Interviewer: What is the target, and where does the antibody sit on it?

The target sequence is: MAFNFDRKIKEFKLAKATLPTIIGNIAKRHFVQSFRDGGFTEDALDPWKARKRGDKSDRNTRTARAILVKTGHLRRSIRVRVASFDKIEIGAYGVPYAKFHNNGGGKLPKRKFIGHSNALNKKIQSRINKEIKSIL

The starting antibody Fv is: VH: QVQLVQSGAEVKKPGSSVKVSCKVSGGSFSTYFINWVRQAPGQGLEWMGRILPKNGVTNYAQKFQGRVTITADESTSTAYMELSSLRSEDTAVYYCARQDPFGGLDIWGQGTMVTVSS VL: DIQMTQSPSSLSASVGDRVTITCQASQDVNGLVNWYQHKPGKAPNLLISDANELQTGVPSRFSGSGSGTHFTFTISSLQPEDIATYYCQHGSPLLPSTFGQGTKLEIK

Co-folded model of the target and the binder:
Amino acid sequence: MAFNFDRKIKEFKLAKATLPTIIGNIAKRHFVQSFRDGGFTEDALDPWKARKRGDKSDRNTRTARAILVKTGHLRRSIRVRVASFDKIEIGAYGVPYAKFHNNGGGKLPKRKFIGHSNALNKKIQSRINKEIKSIL
Amino acid sequence: QVQLVQSGAEVKKPGSSVKVSCKVSGGSFSTYFINWVRQAPGQGLEWMGRILPKNGVTNYAQKFQGRVTITADESTSTAYMELSSLRSEDTAVYYCARQDPFGGLDIWGQGTMVTVSS
Amino acid sequence: DIQMTQSPSSLSASVGDRVTITCQASQDVNGLVNWYQHKPGKAPNLLISDANELQTGVPSRFSGSGSGTHFTFTISSLQPEDIATYYCQHGSPLLPSTFGQGTKLEIK
């Protein structure tokens, strides 16, 4: 009597090939969601400080448009750079002003959209557990 | 806005093959699964297979194993589904759909009607 | 492949009614079940992922629950625009997926 593990090995190889990409996509979605939520979720949503709008139409309109353009460009710059079994890297690339918005500095208010998040880690762990269990 | 745009309707003879395209625009292509789902007239939705474009990994429904081939071209952000040895029961609307990181098919193409007739 | 058996195959209800559709998996699917609304002439629309995660923009009258092999989809107060066929799906990216056979929902 011989036991054949070929099916289980194939399922594990498929998981190894795909789970890092799934994890990267979950993380990217979490970071991009900050722009829709108007804040960053670490344990719970931490809203960005509201900008008090003066009723000065030309200046406020120009400033709001510039923030909207930079926010859209920044949101679109969030990418999964590496998604392999050993390493997953996600960041905002090719946007030199990203660091100043995320961390705050000088005249810029902090608008965190990327970083450590317990909520994200829990989502990732839960998804990995479900996917691995589905093939055991 | 992410959009999936499929190639146009096709009329095919039994025994031939069809290849339907699905172009992804307005978002990431290589890191999301692209799934193919069909619906024959008067029937329900039927999952055929999926591909992860980044590394070419595929999964197929057992029913279509050996007849379906799903491929992706990263340079054009386009996925393809080819179904061979066509029969009349393969007449259906064929959809491509992007897979949500949580496993759902959240963005769908407009569908491609494939008619197989003598 | 995992089989998804959906019940009932058709359903007629009045506006304001509570509607429940069930889906039975042939094996434990660890809550990896999605629900779709499909109207004629349109692509299917994802309503719920992972058994109970309501998609952005989907009205709160839609909900899902279940575990193991048994899953339910509920419309708490049926609206006229909810006329559609509804499908469950096993959605793990690591396994071949399957749809239930669908439930056609009509208004009395």

Designer: The target is a structural protein from Winoviridae, or possibly one domain of it. The site is mostly helical, running from Leu14 to Arg36 and from Arg127 to Ile135, with Arg79 and Val80 on a strand. It mixes small hydrophobic patches with many lysines and arginines.

Every effect here comes from comparing predicted interfaces, so structures and outcomes alike are computed rather than measured. Numbering is sequential along each chain, and residues without a heavy-chain or light-chain label belong to the target. Each design is compared with the parent sequence, meaning the best one so far.

Interviewer: What happens when light-chain Asn30 goes to Ser?

Designer: Predicted affinity rises, and this becomes the parent sequence. The asparagine rests against target Lys133, while the serine lies against both Lys130 and Lys133. Light-chain Asp28 gains a salt bridge to Lys133 and light-chain Leu32 reaches Glu131, though heavy-chain Pro101 loses its backbone hydrogen bond to Arg127. The smaller side chain may let the loop settle closer to the lysines.

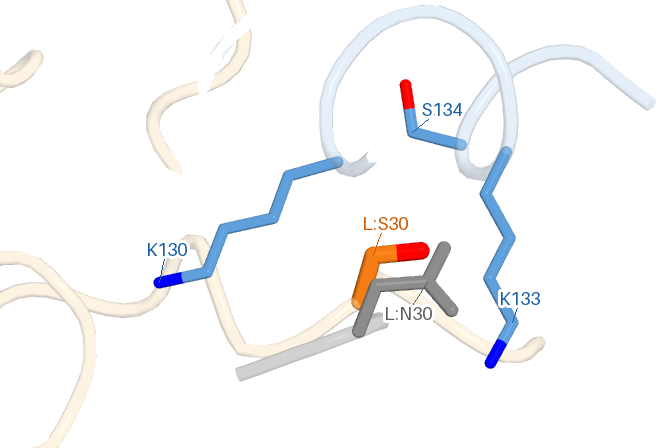
Light-chain Asn30 to Ser is shown near Lys130, Lys133 and Ser134, with the old side chain gray, the new one orange and target residues blue. The close-ups each come from a single predicted structure, whose polar contacts are dashed; a bond that most other predictions lack is treated as absent in the text.

Interviewer: And heavy-chain Phe33 to Val?

Designer: That design ranks far worse. The phenylalanine ring lies against target Thr18, and with valine the antibody cannot be placed reliably, so there are no new contacts to read. A short, branched side chain probably cannot fill the space the ring occupies.

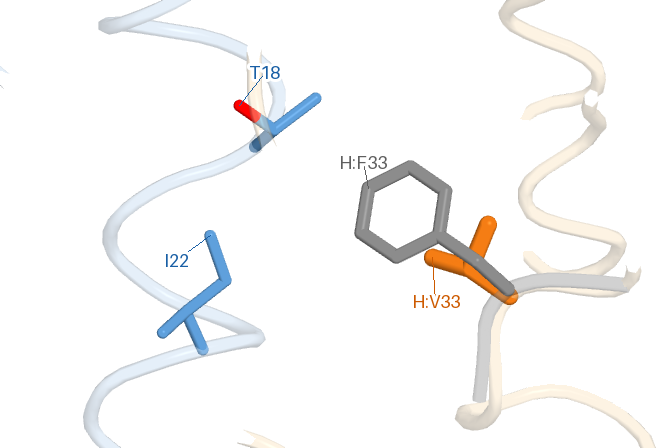
Heavy-chain Phe33 to Val is overlaid on the parent's pose beside target Thr18 and Ile22.

Interviewer: What about four heavy-chain changes together: Tyr32 to Leu, Val57 to Leu, Pro101 to Gly and Gly103 to Leu?

Designer: The set is computed to be strongly unfavorable. In the parent, the tyrosine touches target Asn25 and the proline touches Asn25 and Ile26. The valine only grazes Leu14, Ala17 and Thr18, as the glycine does Arg127. No dependable arrangement emerges for the variant. Replacing a proline and a glycine could reshape the third heavy-chain loop, but no single change can be blamed.

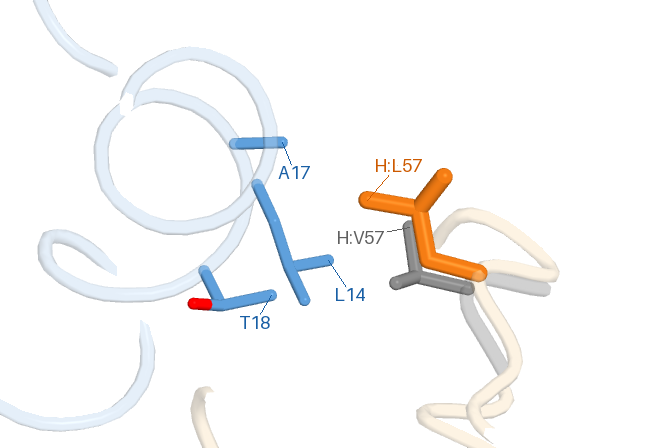
Heavy-chain Val57 to Leu appears with target Leu14, Ala17 and Thr18.

Interviewer: How does heavy-chain Pro101 to Glu fare?

Designer: It ranks better and is carried forward. The glutamate keeps the proline's contacts with target Asn25 and Ile26, and adds packing and a salt bridge with Arg29. Pairing a negative charge with that arginine is a plausible source of the gain. Elsewhere, light-chain Ser30 gains a hydrogen bond to the backbone of Lys130, and light-chain Leu94 loses touch with Leu19.

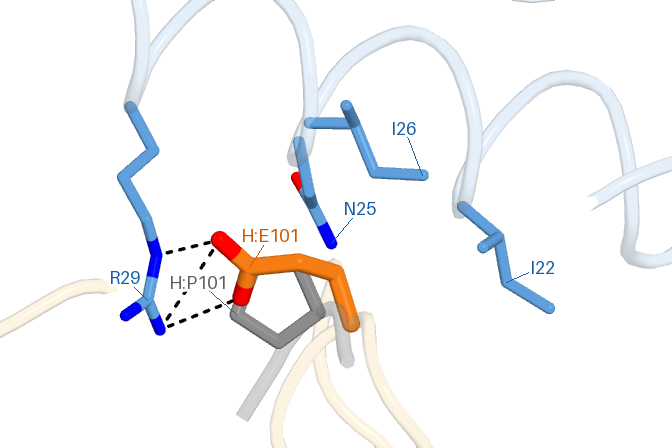
Heavy-chain Pro101 to Glu is shown among target Ile22, Asn25, Ile26 and Arg29.

Interviewer: Suppose heavy-chain Tyr32 goes to Trp, heavy-chain Asn55 to Leu, light-chain Ser30 to Arg and light-chain Leu32 to Met?

Designer: Predicted affinity falls sharply. The tryptophan still meets target Asn25, but leucine cannot make the asparagine's hydrogen bond to the Ala17 backbone. The arginine spreads over Lys130, Lys133 and Ser134 without the serine's hydrogen bond, and the methionine keeps Lys130 but loses Glu131.

Heavy-chain Lys54 also loses its bond to the Ala83 backbone, and heavy-chain Phe102 leaves Ile26 and Arg29. Together these losses seem to outweigh a new salt bridge from light-chain Asp50 to Lys130.

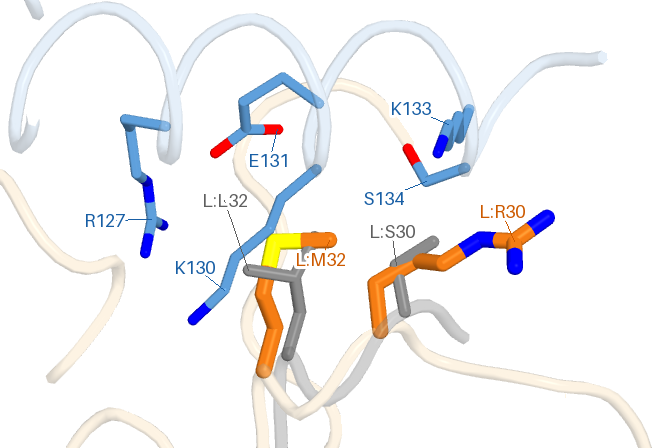
Light-chain Ser30 to Arg and light-chain Leu32 to Met are drawn with target Arg127, Lys130, Glu131, Lys133 and Ser134.

Interviewer: What comes of heavy-chain Leu52 to Met, heavy-chain Phe102 to Pro, heavy-chain Gly103 to Leu and light-chain Leu32 to Pro?

Designer: This design ranks much worse than the parent. The methionine keeps target Thr21 but gives up Thr18. The phenylalanine packs against Ile26 and Arg29 and bonds to Arg127 through its backbone, whereas its replacement merely brushes Arg127. The light-chain proline loses the packing on Lys130 and Glu131, and the new leucine adds only a glancing contact.

Heavy-chain Glu101 loses its salt bridge to Arg29 too. Two new prolines may distort the loops, although their effects are not separated from the rest.

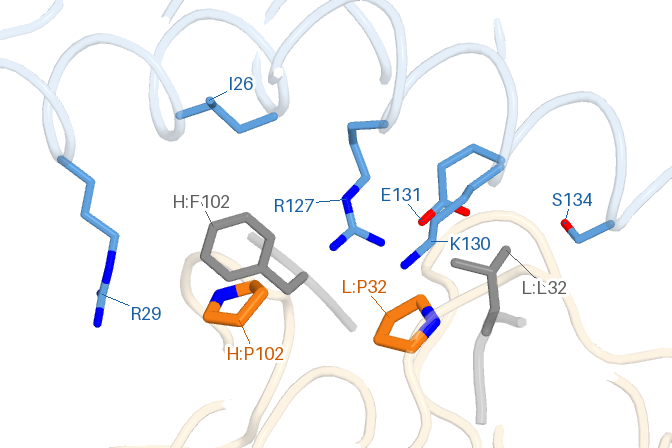
Heavy-chain Phe102 to Pro and light-chain Leu32 to Pro appear near target Ile26, Arg29, Arg127, Lys130 and Glu131.

Interviewer: And heavy-chain Lys54 to Thr, heavy-chain Glu101 to Pro, light-chain Ser92 to Tyr and light-chain Pro93 to Asn?

Designer: The combination is computed to be favorable, and all four changes enter the parent sequence. The tyrosine trades the serine's hydrogen bond with target Glu131 for packing on Lys130 and Ser134. The asparagine keeps the contact with Ile22, adds a hydrogen bond to Thr18 and bonds through its backbone to Glu131, linking both helical stretches.

The restored heavy-chain proline gives up the Arg29 salt bridge but still touches Asn25, Ile26 and Arg29, and its backbone bonds to Arg127. The threonine loses the lysine's bond to Ala83 and has no lasting contact, while heavy-chain Tyr32 shifts from Asn25 to a hydrogen bond with Lys28. The new light-chain contacts may pay for the losses, but the credit belongs to the set.

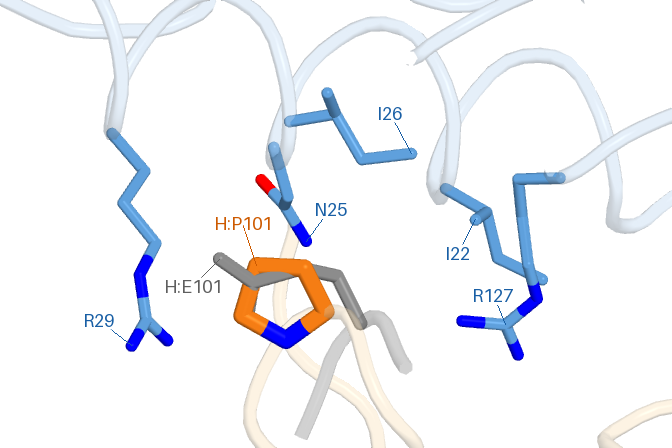
Heavy-chain Glu101 to Pro is shown with target Ile22, Asn25, Ile26, Arg29 and Arg127.

Interviewer: What about heavy-chain Phe33 to Tyr, heavy-chain Asn55 to Asp, light-chain Asp28 to Tyr and light-chain Asp50 to Glu?

Designer: There is a large fall in predicted affinity. In the parent, the phenylalanine covers target Thr18 and Thr21, the asparagine bonds to the Ala17 backbone, light-chain Asp28 pairs with Lys133, and light-chain Asp50 skims Lys130. The variant's placement is too uncertain to show contacts. Removing the charge that faces Lys133, or crowding the threonines with a hydroxyl, could contribute.

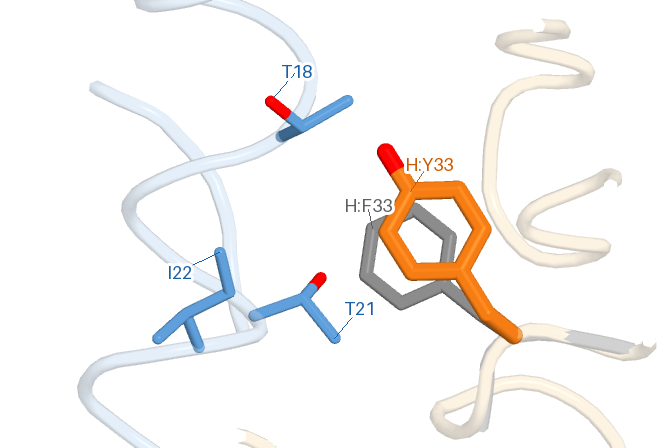
Heavy-chain Phe33 to Tyr is overlaid on the parent's pose near target Thr18, Thr21 and Ile22.

Interviewer: What does light-chain Ser30 to Arg do by itself?

Designer: It ranks worse, so serine stays. The arginine touches target Lys130 and Ser134, but the backbone hydrogen bond to Lys130 disappears, as does the salt bridge from light-chain Asp28 to Lys133. A long, positive side chain seems poorly suited to a spot beside two lysines.

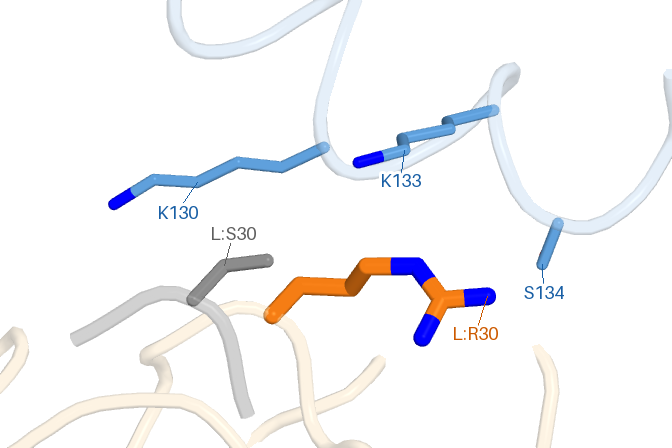
Light-chain Ser30 to Arg is drawn beside target Lys130, Lys133 and Ser134.

Interviewer: How about heavy-chain Ser28 to Asn, heavy-chain Thr31 to Arg, heavy-chain Pro101 to Gln and light-chain Ser30 to Thr?

Designer: Together they are computed to be highly unfavorable. The glutamine retains only target Asn25, losing the proline's contacts with Ile26, Arg29 and Arg127. The arginine bonds to the backbones of Val80 and Arg81, but the hydrogen bond to Asn25 is gone. The new threonine touches Lys130 without the serine's backbone bond, and the asparagine loses a faint contact with Arg79. Gains on the strand apparently do not replace losses on the helices.

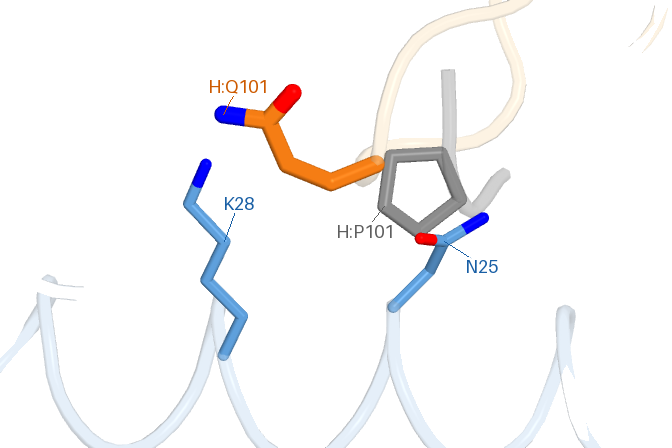
Heavy-chain Pro101 to Gln appears near target Asn25 and Lys28, with the parent overlaid on the new pose.

Interviewer: And heavy-chain Phe102 to Tyr with light-chain Leu32 to Trp, light-chain Tyr92 to Asp and light-chain Leu94 to Val?

Designer: The design ranks far worse, and its structure offers no trustworthy interface. In the parent, the phenylalanine meets target Arg29, light-chain Leu32 meets Arg127 and Lys130, and the tyrosine meets Lys130 and Ser134. Light-chain Leu94 nestles among Leu14, Ala15, Glu131 and Ile135. Valine might underfill that largely hydrophobic patch and tryptophan might crowd its neighbors, but neither change is isolated.

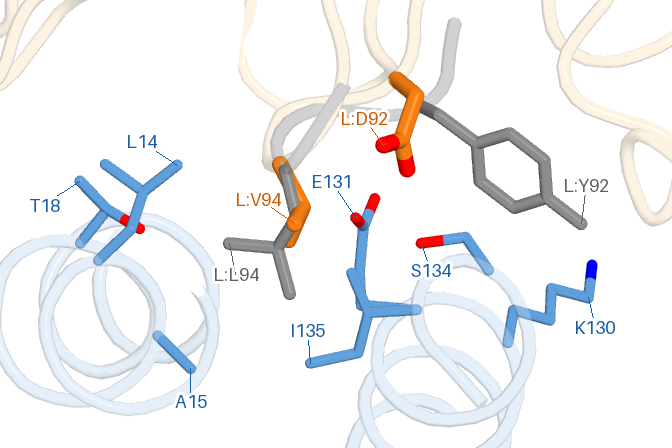
Light-chain Leu94 to Val and light-chain Tyr92 to Asp are overlaid on the parent's pose near target Leu14, Ala15, Lys130, Glu131, Ser134 and Ile135.

Interviewer: What happens with light-chain Tyr92 to Arg?

Designer: Predicted affinity is about the same, and the parent keeps tyrosine. Packing against target Lys130 and Ser134 gives way to a hydrogen bond with Ser134, while other contacts come and go. This position appears to accept either kind of interaction.

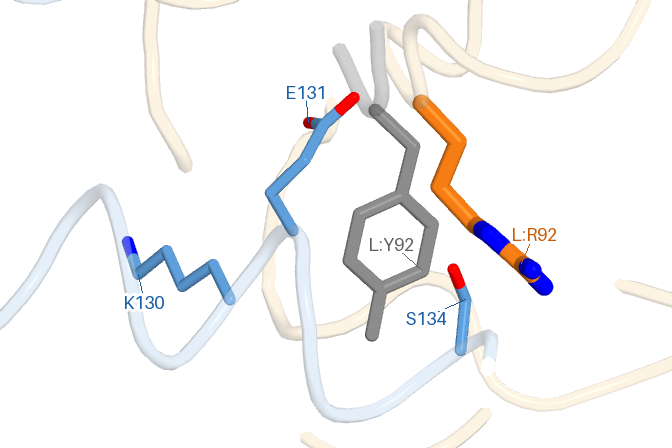
Light-chain Tyr92 to Arg is shown with target Lys130, Glu131 and Ser134.

Interviewer: And heavy-chain Asn59 to Pro?

Designer: Predicted affinity falls steeply. The asparagine hardly reaches target Leu14 and the proline has no consistent contact, so direct contacts do not explain the size of the effect. Proline may disturb the local backbone. Despite some gains elsewhere, heavy-chain Phe33 loses Thr21, and the hydrogen bonds from heavy-chain Pro101 to Arg127 and from light-chain Asn93 to Thr18 vanish.

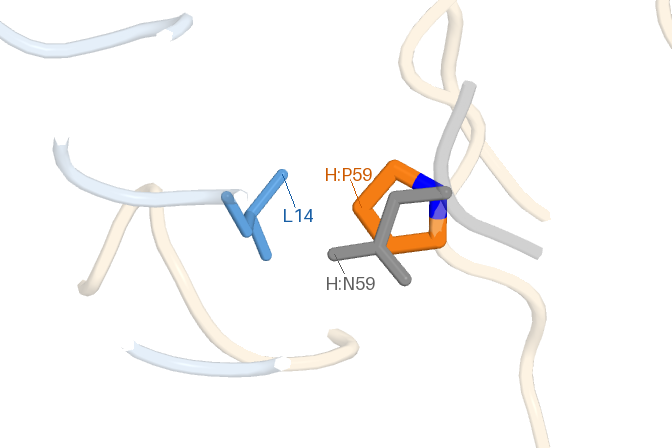
Heavy-chain Asn59 to Pro is drawn near target Leu14.

Interviewer: How does heavy-chain Thr31 to Ser compare?

Designer: It ranks roughly level with the parent and is not adopted. Both residues bond through their backbone to target Asn25. Serine lacks the threonine's contact with Val80, which suggests that contact adds little.

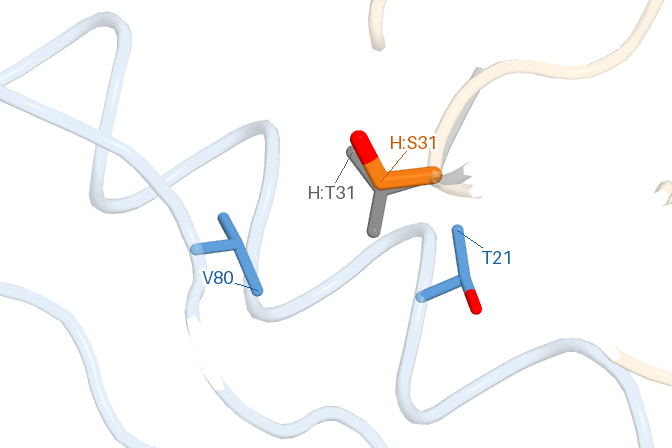
Heavy-chain Thr31 to Ser appears with target Thr21 and Val80.

Interviewer: What about light-chain Leu32 to Phe?

Designer: That change is computed to be very unfavorable. Both side chains lie against target Arg127 and Lys130, but the surroundings shift. Light-chain Asp28 loses its salt bridge to Lys133, and light-chain Ser30 and heavy-chain Pro101 lose their backbone hydrogen bonds. New contacts form, including a salt bridge from light-chain Asp50 to Arg127, yet the bulkier ring probably pushes the interface into a poorer fit.

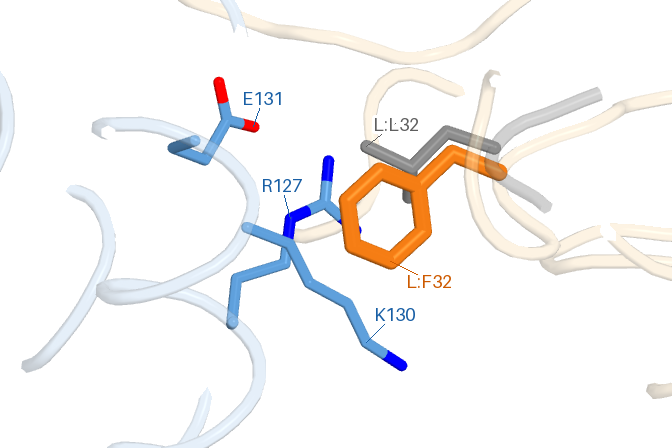
Light-chain Leu32 to Phe is shown beside target Arg127, Lys130 and Glu131.

Interviewer: Which design comes out best overall?

Designer: It is the one with heavy-chain Lys54 to Thr, light-chain Asn30 to Ser, light-chain Ser92 to Tyr and light-chain Pro93 to Asn, with heavy-chain position 101 back at proline. It ranks far better than the start, and its predicted interface carries moderate confidence.

Its sequence is: VH: QVQLVQSGAEVKKPGSSVKVSCKVSGGSFSTYFINWVRQAPGQGLEWMGRILPTNGVTNYAQKFQGRVTITADESTSTAYMELSSLRSEDTAVYYCARQDPFGGLDIWGQGTMVTVSS VL: DIQMTQSPSSLSASVGDRVTITCQASQDVSGLVNWYQHKPGKAPNLLISDANELQTGVPSRFSGSGSGTHFTFTISSLQPEDIATYYCQHGYNLLPSTFGQGTKLEIK

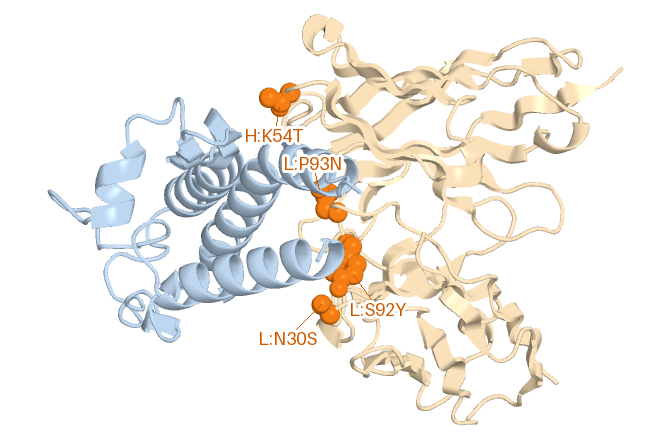
The whole final complex shows the target in pale blue and the binder in pale orange, with side chains that differ from the start as orange spheres.

Interviewer: So what does this target want from a binder?

Designer: The predictions favor a binder that holds both helical stretches. On one, heavy-chain Phe33 and heavy-chain Leu52 give hydrophobic cover to Thr18 and Thr21, and heavy-chain Asn55 bonds to the Ala17 backbone. Arg29 takes an acid, heavy-chain Asp100, and a ring, heavy-chain Phe102. At heavy-chain position 101, glutamate beats proline as a lone change, although the best design has proline.

On the other stretch, they favor small light-chain Ser30 and acidic light-chain Asp28 beside the lysines, with leucine at light-chain position 32. Light-chain Asn93 and light-chain Leu94 span both stretches with polar and hydrophobic contacts, though neither is tested alone. Light-chain position 92 accepts tyrosine or arginine, and heavy-chain position 31 accepts threonine or serine.

The predictions argue against shrinking heavy-chain Phe33 to valine, placing arginine at light-chain position 30, fitting an aromatic ring into light-chain position 32, or putting proline at heavy-chain position 59, even though that position scarcely touches the target.